The target was a DUF1904 family protein from Bacillota. Its site was a largely helical surface with a short loop, and the binder was an antibody Fv.

Target sequence: MPKLVFKGVKIEEVKALSTQLVDTLAGIANAPRHVFTLECVENPFIYDGEIVTPAPVIQVQWIERGQVVRDQMATAIDQAVRSNGYDHVEIVFSELKKGDYYINAKVY

Starting design: VH: QVQLVQSGAEVKKPGASVKVSCKAFGYTFTDNIIHWVRQAPGQGLEWVGWIIPAVDLTRYAQKFQGRVTMTRDTSISTAYMELSRLRSDDTAVYYCARLKYSRSGLRVSWGQGTMVTVSS VL: DIQMTQSPSSVSASVGDRVTIACQASQYVDSYLNWYQQRPGKAPQLLIYKASRLQSGVPSRFSGSGSGTDFTLTINSLQPEDFATYYCQQYHYSPRTFGGGTKLEIK

Modelled complex:
């Protein structure tokens, strides 16, 4: 179940982009729309003793579907975020291995 | 204002191919999926496929697999649908459509339709 | 592919009547279902999205309900302009399949 964690993107921007982004990502991943969840994390960024304005980091937790799908999803996420005026966006994919993921105590 | 403008009507013989264009205006072409839908005279709507212009990814209904090719040229904001090995039951109006999700709801913009007539 | 079954295939009704159109999916589609109205010679127009949400500008006499596999479109006081064909479409999975349509004829 893909989970997108947005760090350094304003909550209202994530709300506004979410429905369209999920429409595109569900197409790319060939998955039903409801499996996508988006989280917005409002946290300070620290650099050399200062609280700074963050460059967005989007973390994607997913069941691996290969490099081609990963690249296509990254392109879609990058476009959605940078169209909100961000000049630099980092996207990190983290694999959810089968056997490590439980829903209501059932392993997937 | 969002507008999808399709190429003009076509008359083809069985066995030929047709390529329909759909030019987008009034939005960033790569932001949204372009769907292709057809309607035979007096019949219902039939989903043919879609293309995701940003990543050039296509998906087709099983019925058309092997006969349809959807492409796009992002430099001129245009999507294309090509249907090969035409049969008389391919006679239909072919629509392109763009779906936009917003806070105020879903918006669907349709092209004007392209009549494709396949007759011997 | 998910099959979408509409019933009835056609219905005749009088102005002022309440008309109900059913749509059934062959698999679970959550609430990701659209209803379209198509007048003769025109492209379809979106009426309802996500099963029950009215598109901007659609009269309140139209309503949608349902989730999972069973969905209903209701017109609560049929008007002469409601003469059209109505289609459901699921968008939970690709391909985003349509129902066969219901032709509404005004007596």
């Amino acid at each position: 179940m893909p989970k997108l964690v947005f760090k350094g993107v304003k909550i209202e921007e994530v709300k506004a982009l979410s429905t369209q982004l999920v429409d595109t990502l569900a197409g790319i991943a060939n998955a039903p729309r409801h499996v996508f969840t988006l989280e917005c994390v409002e946290n300070p960024f620290i650099y050399d003793g200062e609280i700074v304005t963050p460059a967005p980091v989007i973390q994607v937790q997913w069941i691996e579907r290969g490099q081609v799908v990963r690249d296509q999803m990254a392109t879609a996420i990058d476009q959605a975020v940078r169209s909100n005026g961000y000049d630099h966006v980092e996207i990190v994919f983290s694999e959810l291995k089968k056997g490590d993921y439980y829903i209501n105590a059932k392993v997937y | 204002q969002v507008q999808l403008v399709q190429s003009g009507a076509e008359v083809k013989k069985p066995g030929a191919s047709v390529k329909v264009s759909c030019k987008a205006f009034g939005y960033t072409f790569t932001d949204n999926i372009i769907h292709w839908v057809r309607q035979a005279p007096g019949q219902g709507l039939e989903w043919v496929g879609w293309i995701i212009p940003a990543v050039d990814l296509t998906r087709y209904a099983q019925k058309f697999q092997g006969r349809v090719t959807m492409t796009r040229d992002t430099s001129i904001s245009t999507a294309y649908m090509e249907l090969s090995r035409l049969r008389s039951d391919d006679t239909a109006v072919y629509y392109c459509a763009r779906l936009k999700y917003s806070r105020s709801g879903l918006r669907v913009s349709w092209g004007q339709g392209t009549m494709v007539t396949v007759s011997s | 592919d998910i099959q979408m079954t509409q019933s009835p295939s056609s219905v005749s009704a009088s102005v002022g009547d309440r008309v109900t159109i059913a749509c059934q999916a062959s698999q679970y589609v959550d609430s990701y279902l659209n209803w379209y109205q198509q007048r003769p010679g025109k492209a379809p127009q979106l009426l309802i999205y996500k099963a029950s949400r009215l598109q901007s500008g659609v009269p309140s006499r139209f309503s949608g309900s349902g989730s999972g596999t069973d969905f209903t479109l209701t017109i609560n006081s049929l008007q002469p302009e409601d003469f059209a064909t109505y289609y459901c479409q699921q968008y939970h999975y690709s391909p985003r399949t349509f129902g066969g349509g219901t032709k509404l004829e005004i007596k």

Every structure and outcome described here came from computational prediction, and none was measured. Binder residues are marked VH or VL and numbered sequentially along each chain; unmarked residues belong to the target.

In the starting model, VH laid nonpolar side chains over Gly27 and Ile28 and formed hydrogen bonds with Gln20, Asp23 and Gln79. VL covered Pro32, Arg33 and His34, and VL Arg96 made a salt bridge with Asp23. Each variant was built on the best design so far, the incumbent, and compared with it.

The first variant combined VH Y101L with VL H92Y. VH Tyr101 had rested against Thr19 and hydrogen-bonded to Gln20 and Asp23, while VL His92 had touched Pro32 and bonded to His34. Computed binding went down. No reliable bound arrangement emerged, perhaps because leucine lacks the tyrosine's ring and hydroxyl, though either swap could have been responsible.

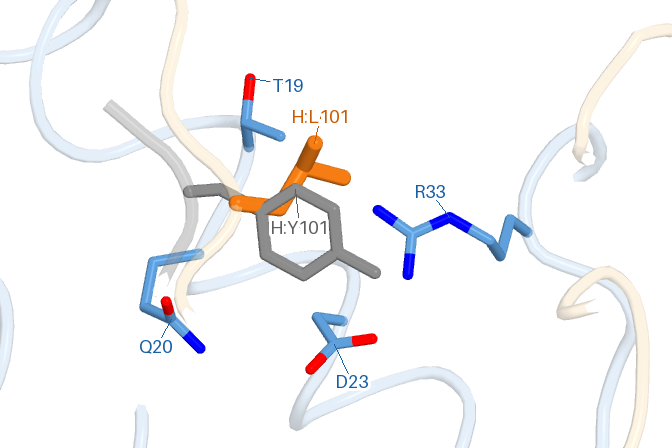
VH Y101L, overlaid on the earlier design's pose, with the old side chain gray, the new one orange, and target residues Thr19, Gln20, Asp23 and Arg33 blue. The close-ups each come from a single predicted structure, whose polar contacts are dashed; the text counts only contacts that most of the models share.

VH T30D/K100E replaced a threonine whose backbone bonded to Gln79 and a lysine that grazed Gln20. This variant came out behind in the prediction. Its placement was uncertain, and the added negative charge may have suited a site containing Asp23 poorly.

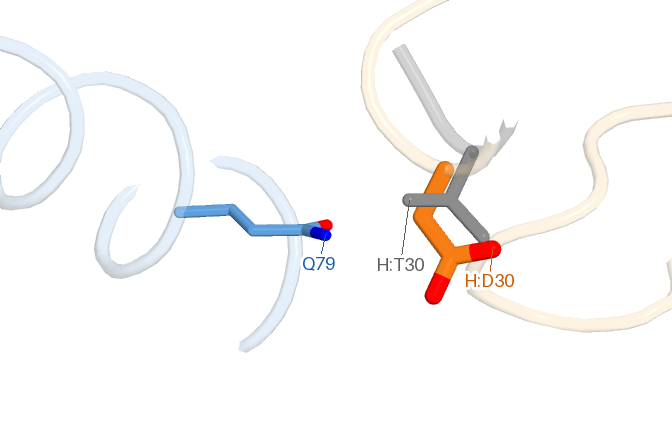
VH T30D beside Gln79.

VH L99D changed a CDR-H3 leucine that only brushed Gln20. The result was expected to be a weaker binder. It had no dependable docking geometry; a carboxylate near Asp23 could have been repelled, or could have disturbed the loop.

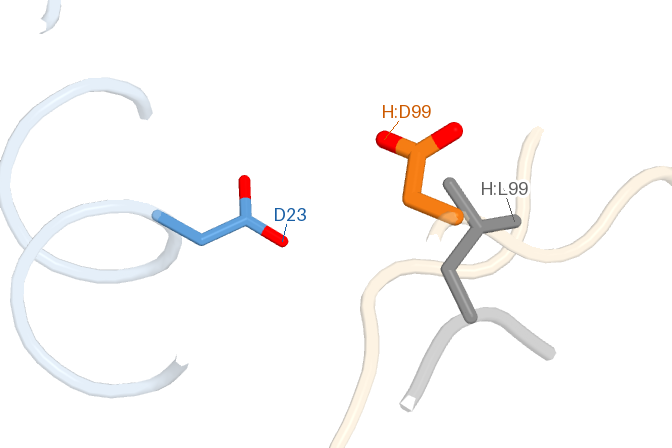
VH L99D shown with Asp23.

In CDR-H2, VH I52T altered an isoleucine lying over Gly27 and Ile28. Computed binding fell sharply, and the complex could not be modelled with confidence. Glycine leaves a helix surface open to close nonpolar contact, which the smaller, more polar threonine probably supplied less well.

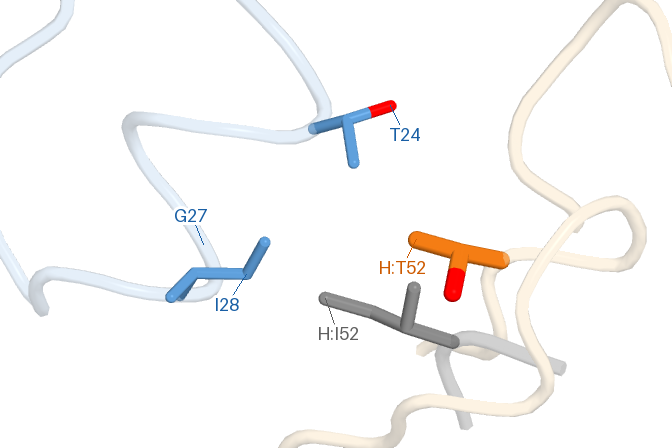
VH I52T with Thr24, Gly27 and Ile28.

VH A54L enlarged an alanine that scarcely reached Thr75 and Gln79. The variant came out far ahead in the prediction and became the incumbent. The leucine settled against Thr75, Ala76 and Gln79, probably filling space along a helix face that a methyl group had left uncovered.

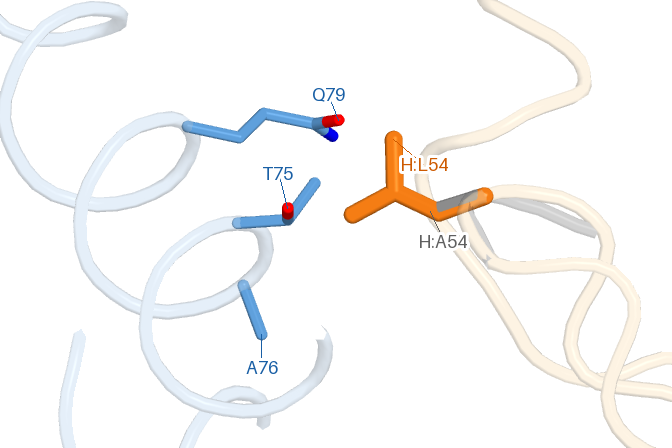
VH A54L with Thr75, Ala76 and Gln79.

VH R59Y was paired with VL H92Y. The arginine had bonded to the Gly27 backbone and leaned on Asn30, and the histidine had met Pro32 and His34. Computed binding was essentially unchanged, so the incumbent stayed. VH Tyr59 hardly reached Asn30, whereas VL Tyr92 kept the histidine's partners and added a backbone hydrogen bond with Arg33. A loss and a gain may have cancelled.

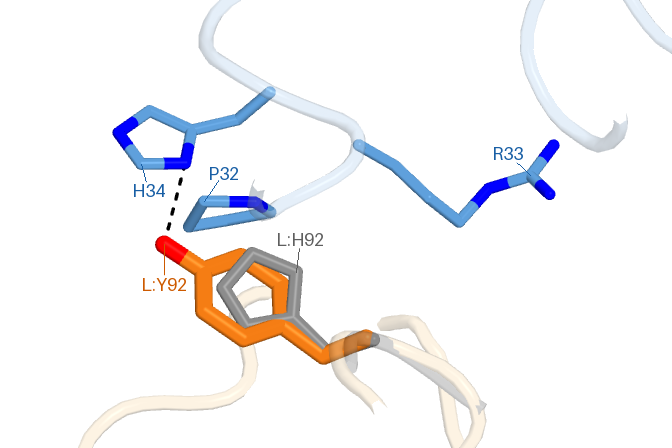
VL H92Y with Pro32, Arg33 and His34.

VL Y32D/Y93V exchanged tyrosines that lay against Arg33 and Pro32, respectively. The prediction put this variant behind. VL Asp32 formed a salt bridge with Arg33, and VL Val93 still touched Pro32. An exposed ion pair competes with water and may not have repaid the loss of aromatic surface.

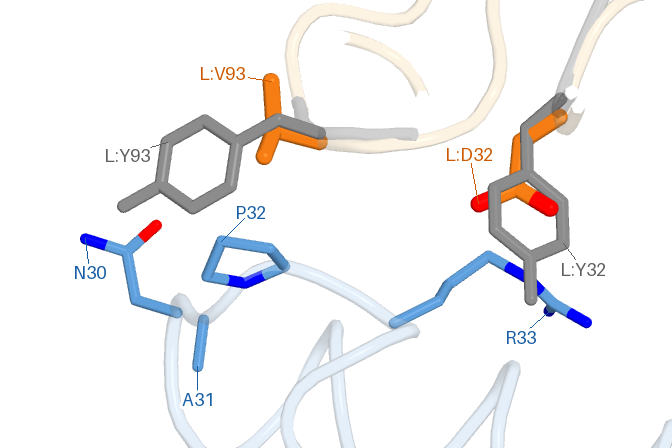
VL Y32D/Y93V with Asn30, Ala31, Pro32 and Arg33.

VH I33K/V55T replaced an isoleucine resting on Asp23 and a valine seated among Ile28, Gln72 and Thr75. The variant was expected to be a much weaker binder. No trustworthy complex emerged, although lysine might in principle have paired with Asp23. Burying polar groups at either position may have been costly.

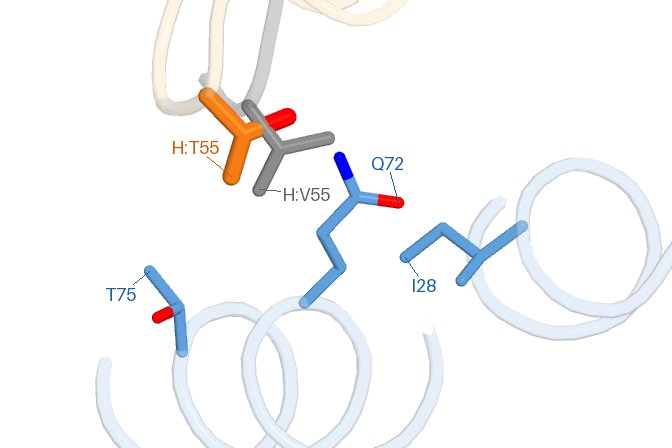
VH V55T with Ile28, Gln72 and Thr75.

VH R59A cut back the arginine that engaged the Gly27 backbone and Asn30. Computed binding dropped. The alanine made no lasting contact, and elsewhere VH Arg103 lost touch with Ala16. The arginine's reach and hydrogen bonding therefore seemed useful, consistent with a hidden cost in the earlier tyrosine swap.

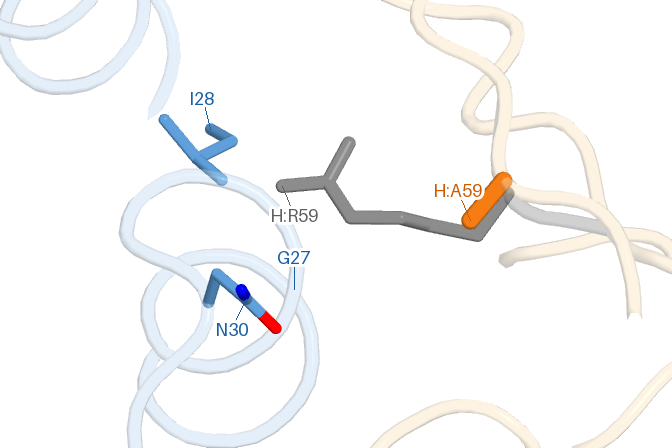
VH R59A with Gly27, Ile28 and Asn30.

VH I33N/L54H changed the isoleucine on Asp23 and the leucine on Thr75, Ala76 and Gln79. This pair came out far behind in the prediction. The binding geometry was unresolved, but both swaps put polar groups where hydrocarbon had met the target, a plausible source of the loss.

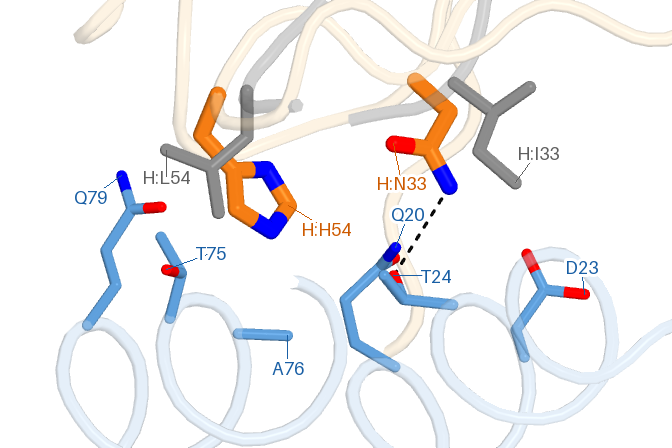
VH I33N/L54H with Gln20, Asp23, Thr24, Thr75, Ala76 and Gln79.

VH I33Q/L57T altered the same isoleucine along with a leucine that covered Ile28. A weaker binder was predicted. VH Gln33 hydrogen-bonded to the backbone and side chain of Asp23, and VH Thr57 to Gln72. Such bonds replace ones already made with water, and apparently did not offset the lost nonpolar contact.

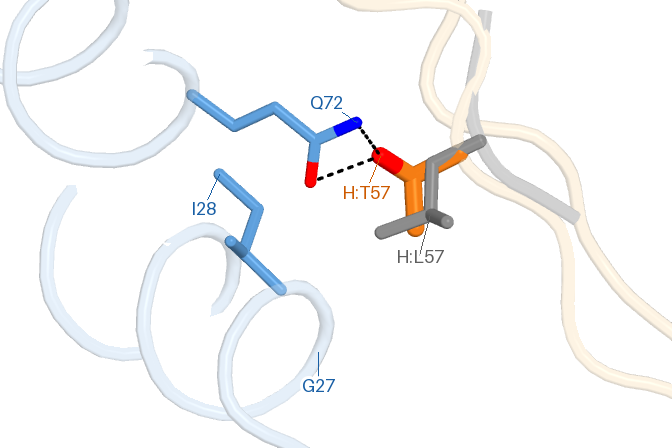
VH L57T with Gly27, Ile28 and Gln72.

VH I33V with VL H92G shortened the isoleucine on Asp23 and removed the side chain that met Pro32 and His34. Computed binding declined. The valine only skimmed Asp23 and Thr24, and the glycine made just a backbone hydrogen bond with Arg33. Although VL Tyr32 gained contact with His34, both edited positions probably fitted more loosely.

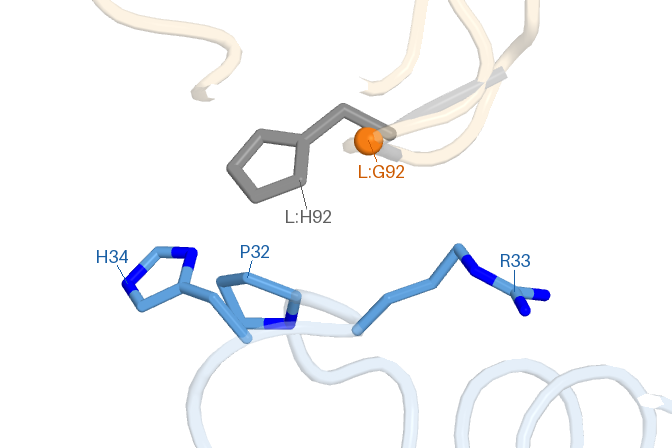
VL H92G with Pro32, Arg33 and His34.

VL Y91F/H92D changed a tyrosine lying against Arg33 and the histidine beside Pro32 and His34. This variant was expected to be a stronger binder, and both swaps were carried forward. VL Phe91 stayed on Arg33, while VL Asp92 touched Pro32 and bonded to the backbones of Arg33 and His34 and to the His34 side chain. VL Tyr28, VL Asp30 and VL Tyr32 also gained contact with His34. Aspartate is well suited to accepting bonds from exposed amides at the start of a helix, a likely explanation, though it was never tested alone.

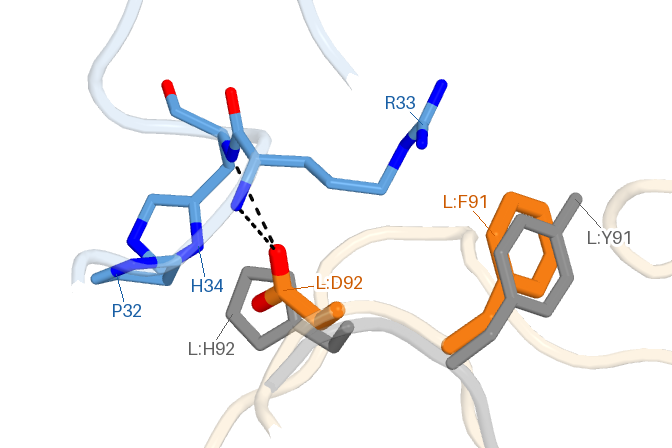
VL Y91F/H92D with Pro32, Arg33 and His34.

VH L99P/K100A replaced neighboring CDR-H3 residues that only grazed Gln20. Computed binding went up, making this the incumbent. The new side chains were equally marginal to Gln20, so contacts did not explain the gain. Proline may have stiffened the loop in a useful shape, or removing the lysine may have helped.

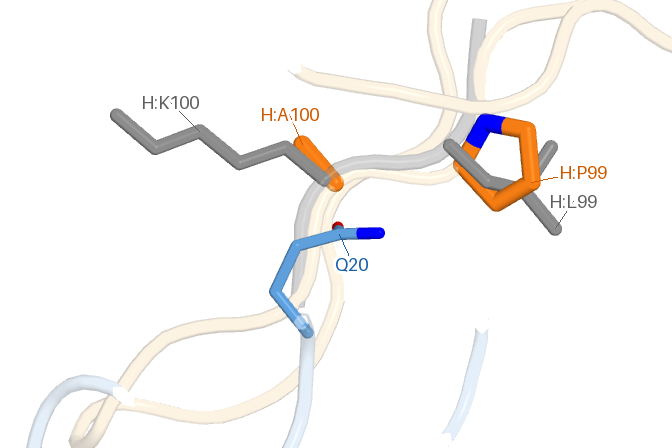
VH L99P/K100A beside Gln20.

VH D31L/V55N exchanged an aspartate bonded to Gln79 and the valine among Ile28, Gln72 and Thr75. The variant fell behind in the prediction. VH Leu31 rested on Gln79 without the side-chain bond, though the backbone of VH Thr30 gained one. VH Asn55 retained only Gln72, and VH Ile52 lost Gly27, suggesting a loosened nonpolar cluster.

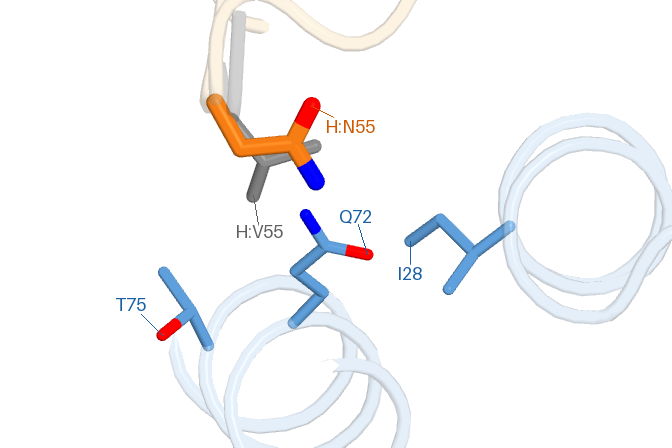
VH V55N with Ile28, Gln72 and Thr75.

VH R103I with VL F91Y replaced an arginine touching Ala16 and restored the hydroxyl to the ring against Arg33. Computed binding held roughly level, and neither swap was kept. VH Ile103 just reached Lys15. VL Tyr91 and VH Tyr101 gained hydrogen bonds to Arg33, but VH Ile52 lost Thr24 and VL Asp92 lost Pro32, possibly an even trade.

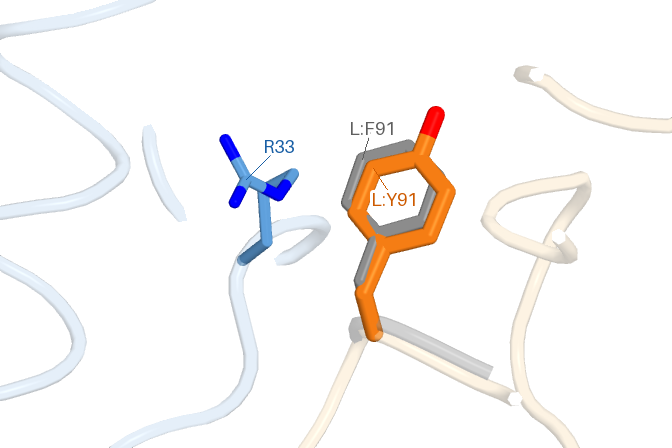
VL F91Y beside Arg33.

VH W50Q with VL D30E changed a tryptophan over Gly27 and an aspartate against His34. The prediction was about even, and the incumbent remained. The glutamate preserved the His34 contact, while the glutamine hardly met Gly27. VH Ile52 traded Thr24 for Ile28, an adjustment that may have cushioned the loss of the large ring.

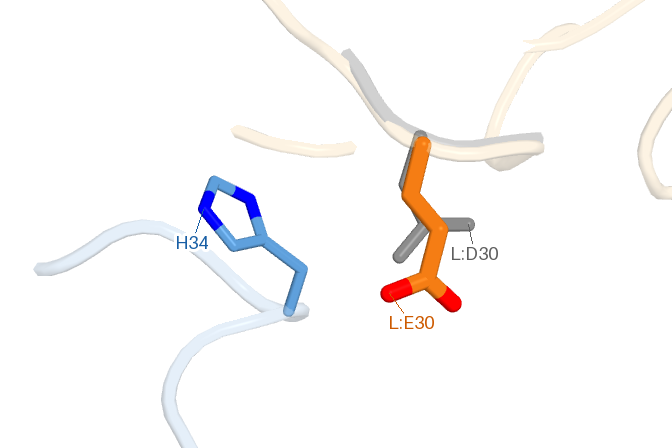
VL D30E beside His34.

VH V55L with VL Y32N altered the valine among Ile28, Gln72 and Thr75 and a tyrosine spanning Arg33 and His34. Computed binding went down. The leucine kept the valine's partners, but VL Asn32 offered only a hydrogen bond to Arg33. VH Ile52 also lost Gly27, and VH Tyr101 lost Arg33. The missing ring, crowding by leucine, or both could have been responsible.

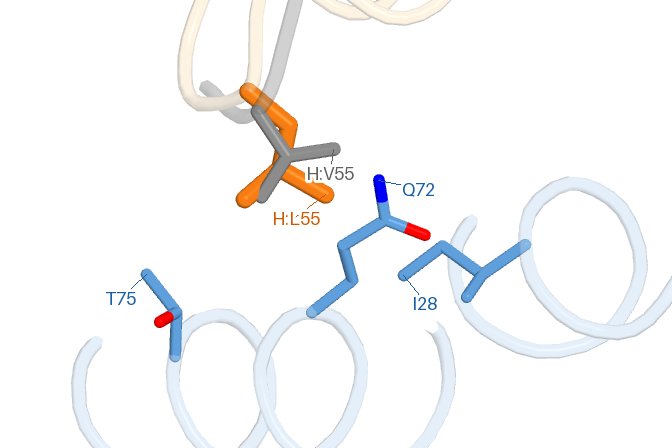
VH V55L with Ile28, Gln72 and Thr75.

The best design of the series carried VH A54L/L99P/K100A and VL Y91F/H92D, and was expected to be a far stronger binder than the start.

Final design: VH: QVQLVQSGAEVKKPGASVKVSCKAFGYTFTDNIIHWVRQAPGQGLEWVGWIIPLVDLTRYAQKFQGRVTMTRDTSISTAYMELSRLRSDDTAVYYCARPAYSRSGLRVSWGQGTMVTVSS VL: DIQMTQSPSSVSASVGDRVTIACQASQYVDSYLNWYQQRPGKAPQLLIYKASRLQSGVPSRFSGSGSGTDFTLTINSLQPEDFATYYCQQFDYSPRTFGGGTKLEIK

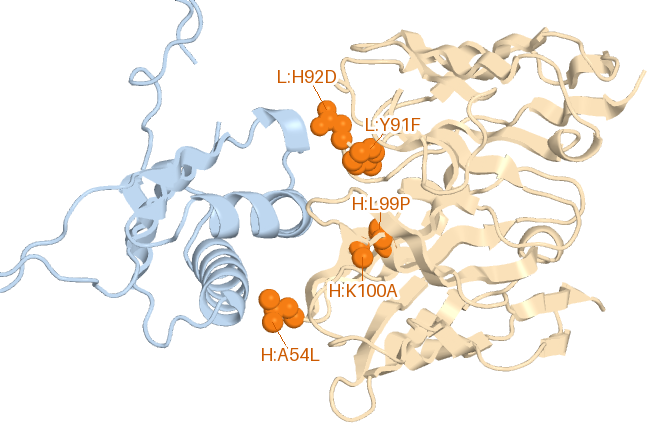
The whole final complex, with the target pale blue, the binder pale orange, and side chains that differ from the start as orange spheres.

Taken together, the predictions favored aliphatic cover for the target's helices. The clearest evidence came from single swaps, which supported leucine at VH 54 against Thr75, Ala76 and Gln79, isoleucine at VH 52 over Gly27, and a long hydrogen-bond donor, arginine, at VH 59. Paired swaps suggested keeping VH Ile33 on Asp23, and VH Val55 and VH Leu57 on Ile28. VH Trp50 and VH Arg103 appeared more replaceable.

For the polar parts of the site, the favored design used VH Tyr101 against Gln20 and Asp23, VL Arg96 opposite Asp23, and a short acceptor, VL Asp92, at the Arg33 and His34 backbone. Aromatic rings at VL 32, VL 91 and VL 93 surrounded that stretch, and proline with alanine suited VH 99 and VH 100. The predictions generally disfavored variants that put acids at the base of CDR-H3, made the aliphatic contacts polar, or gave up the ring at VL 32, even when a new hydrogen bond or salt bridge appeared in return.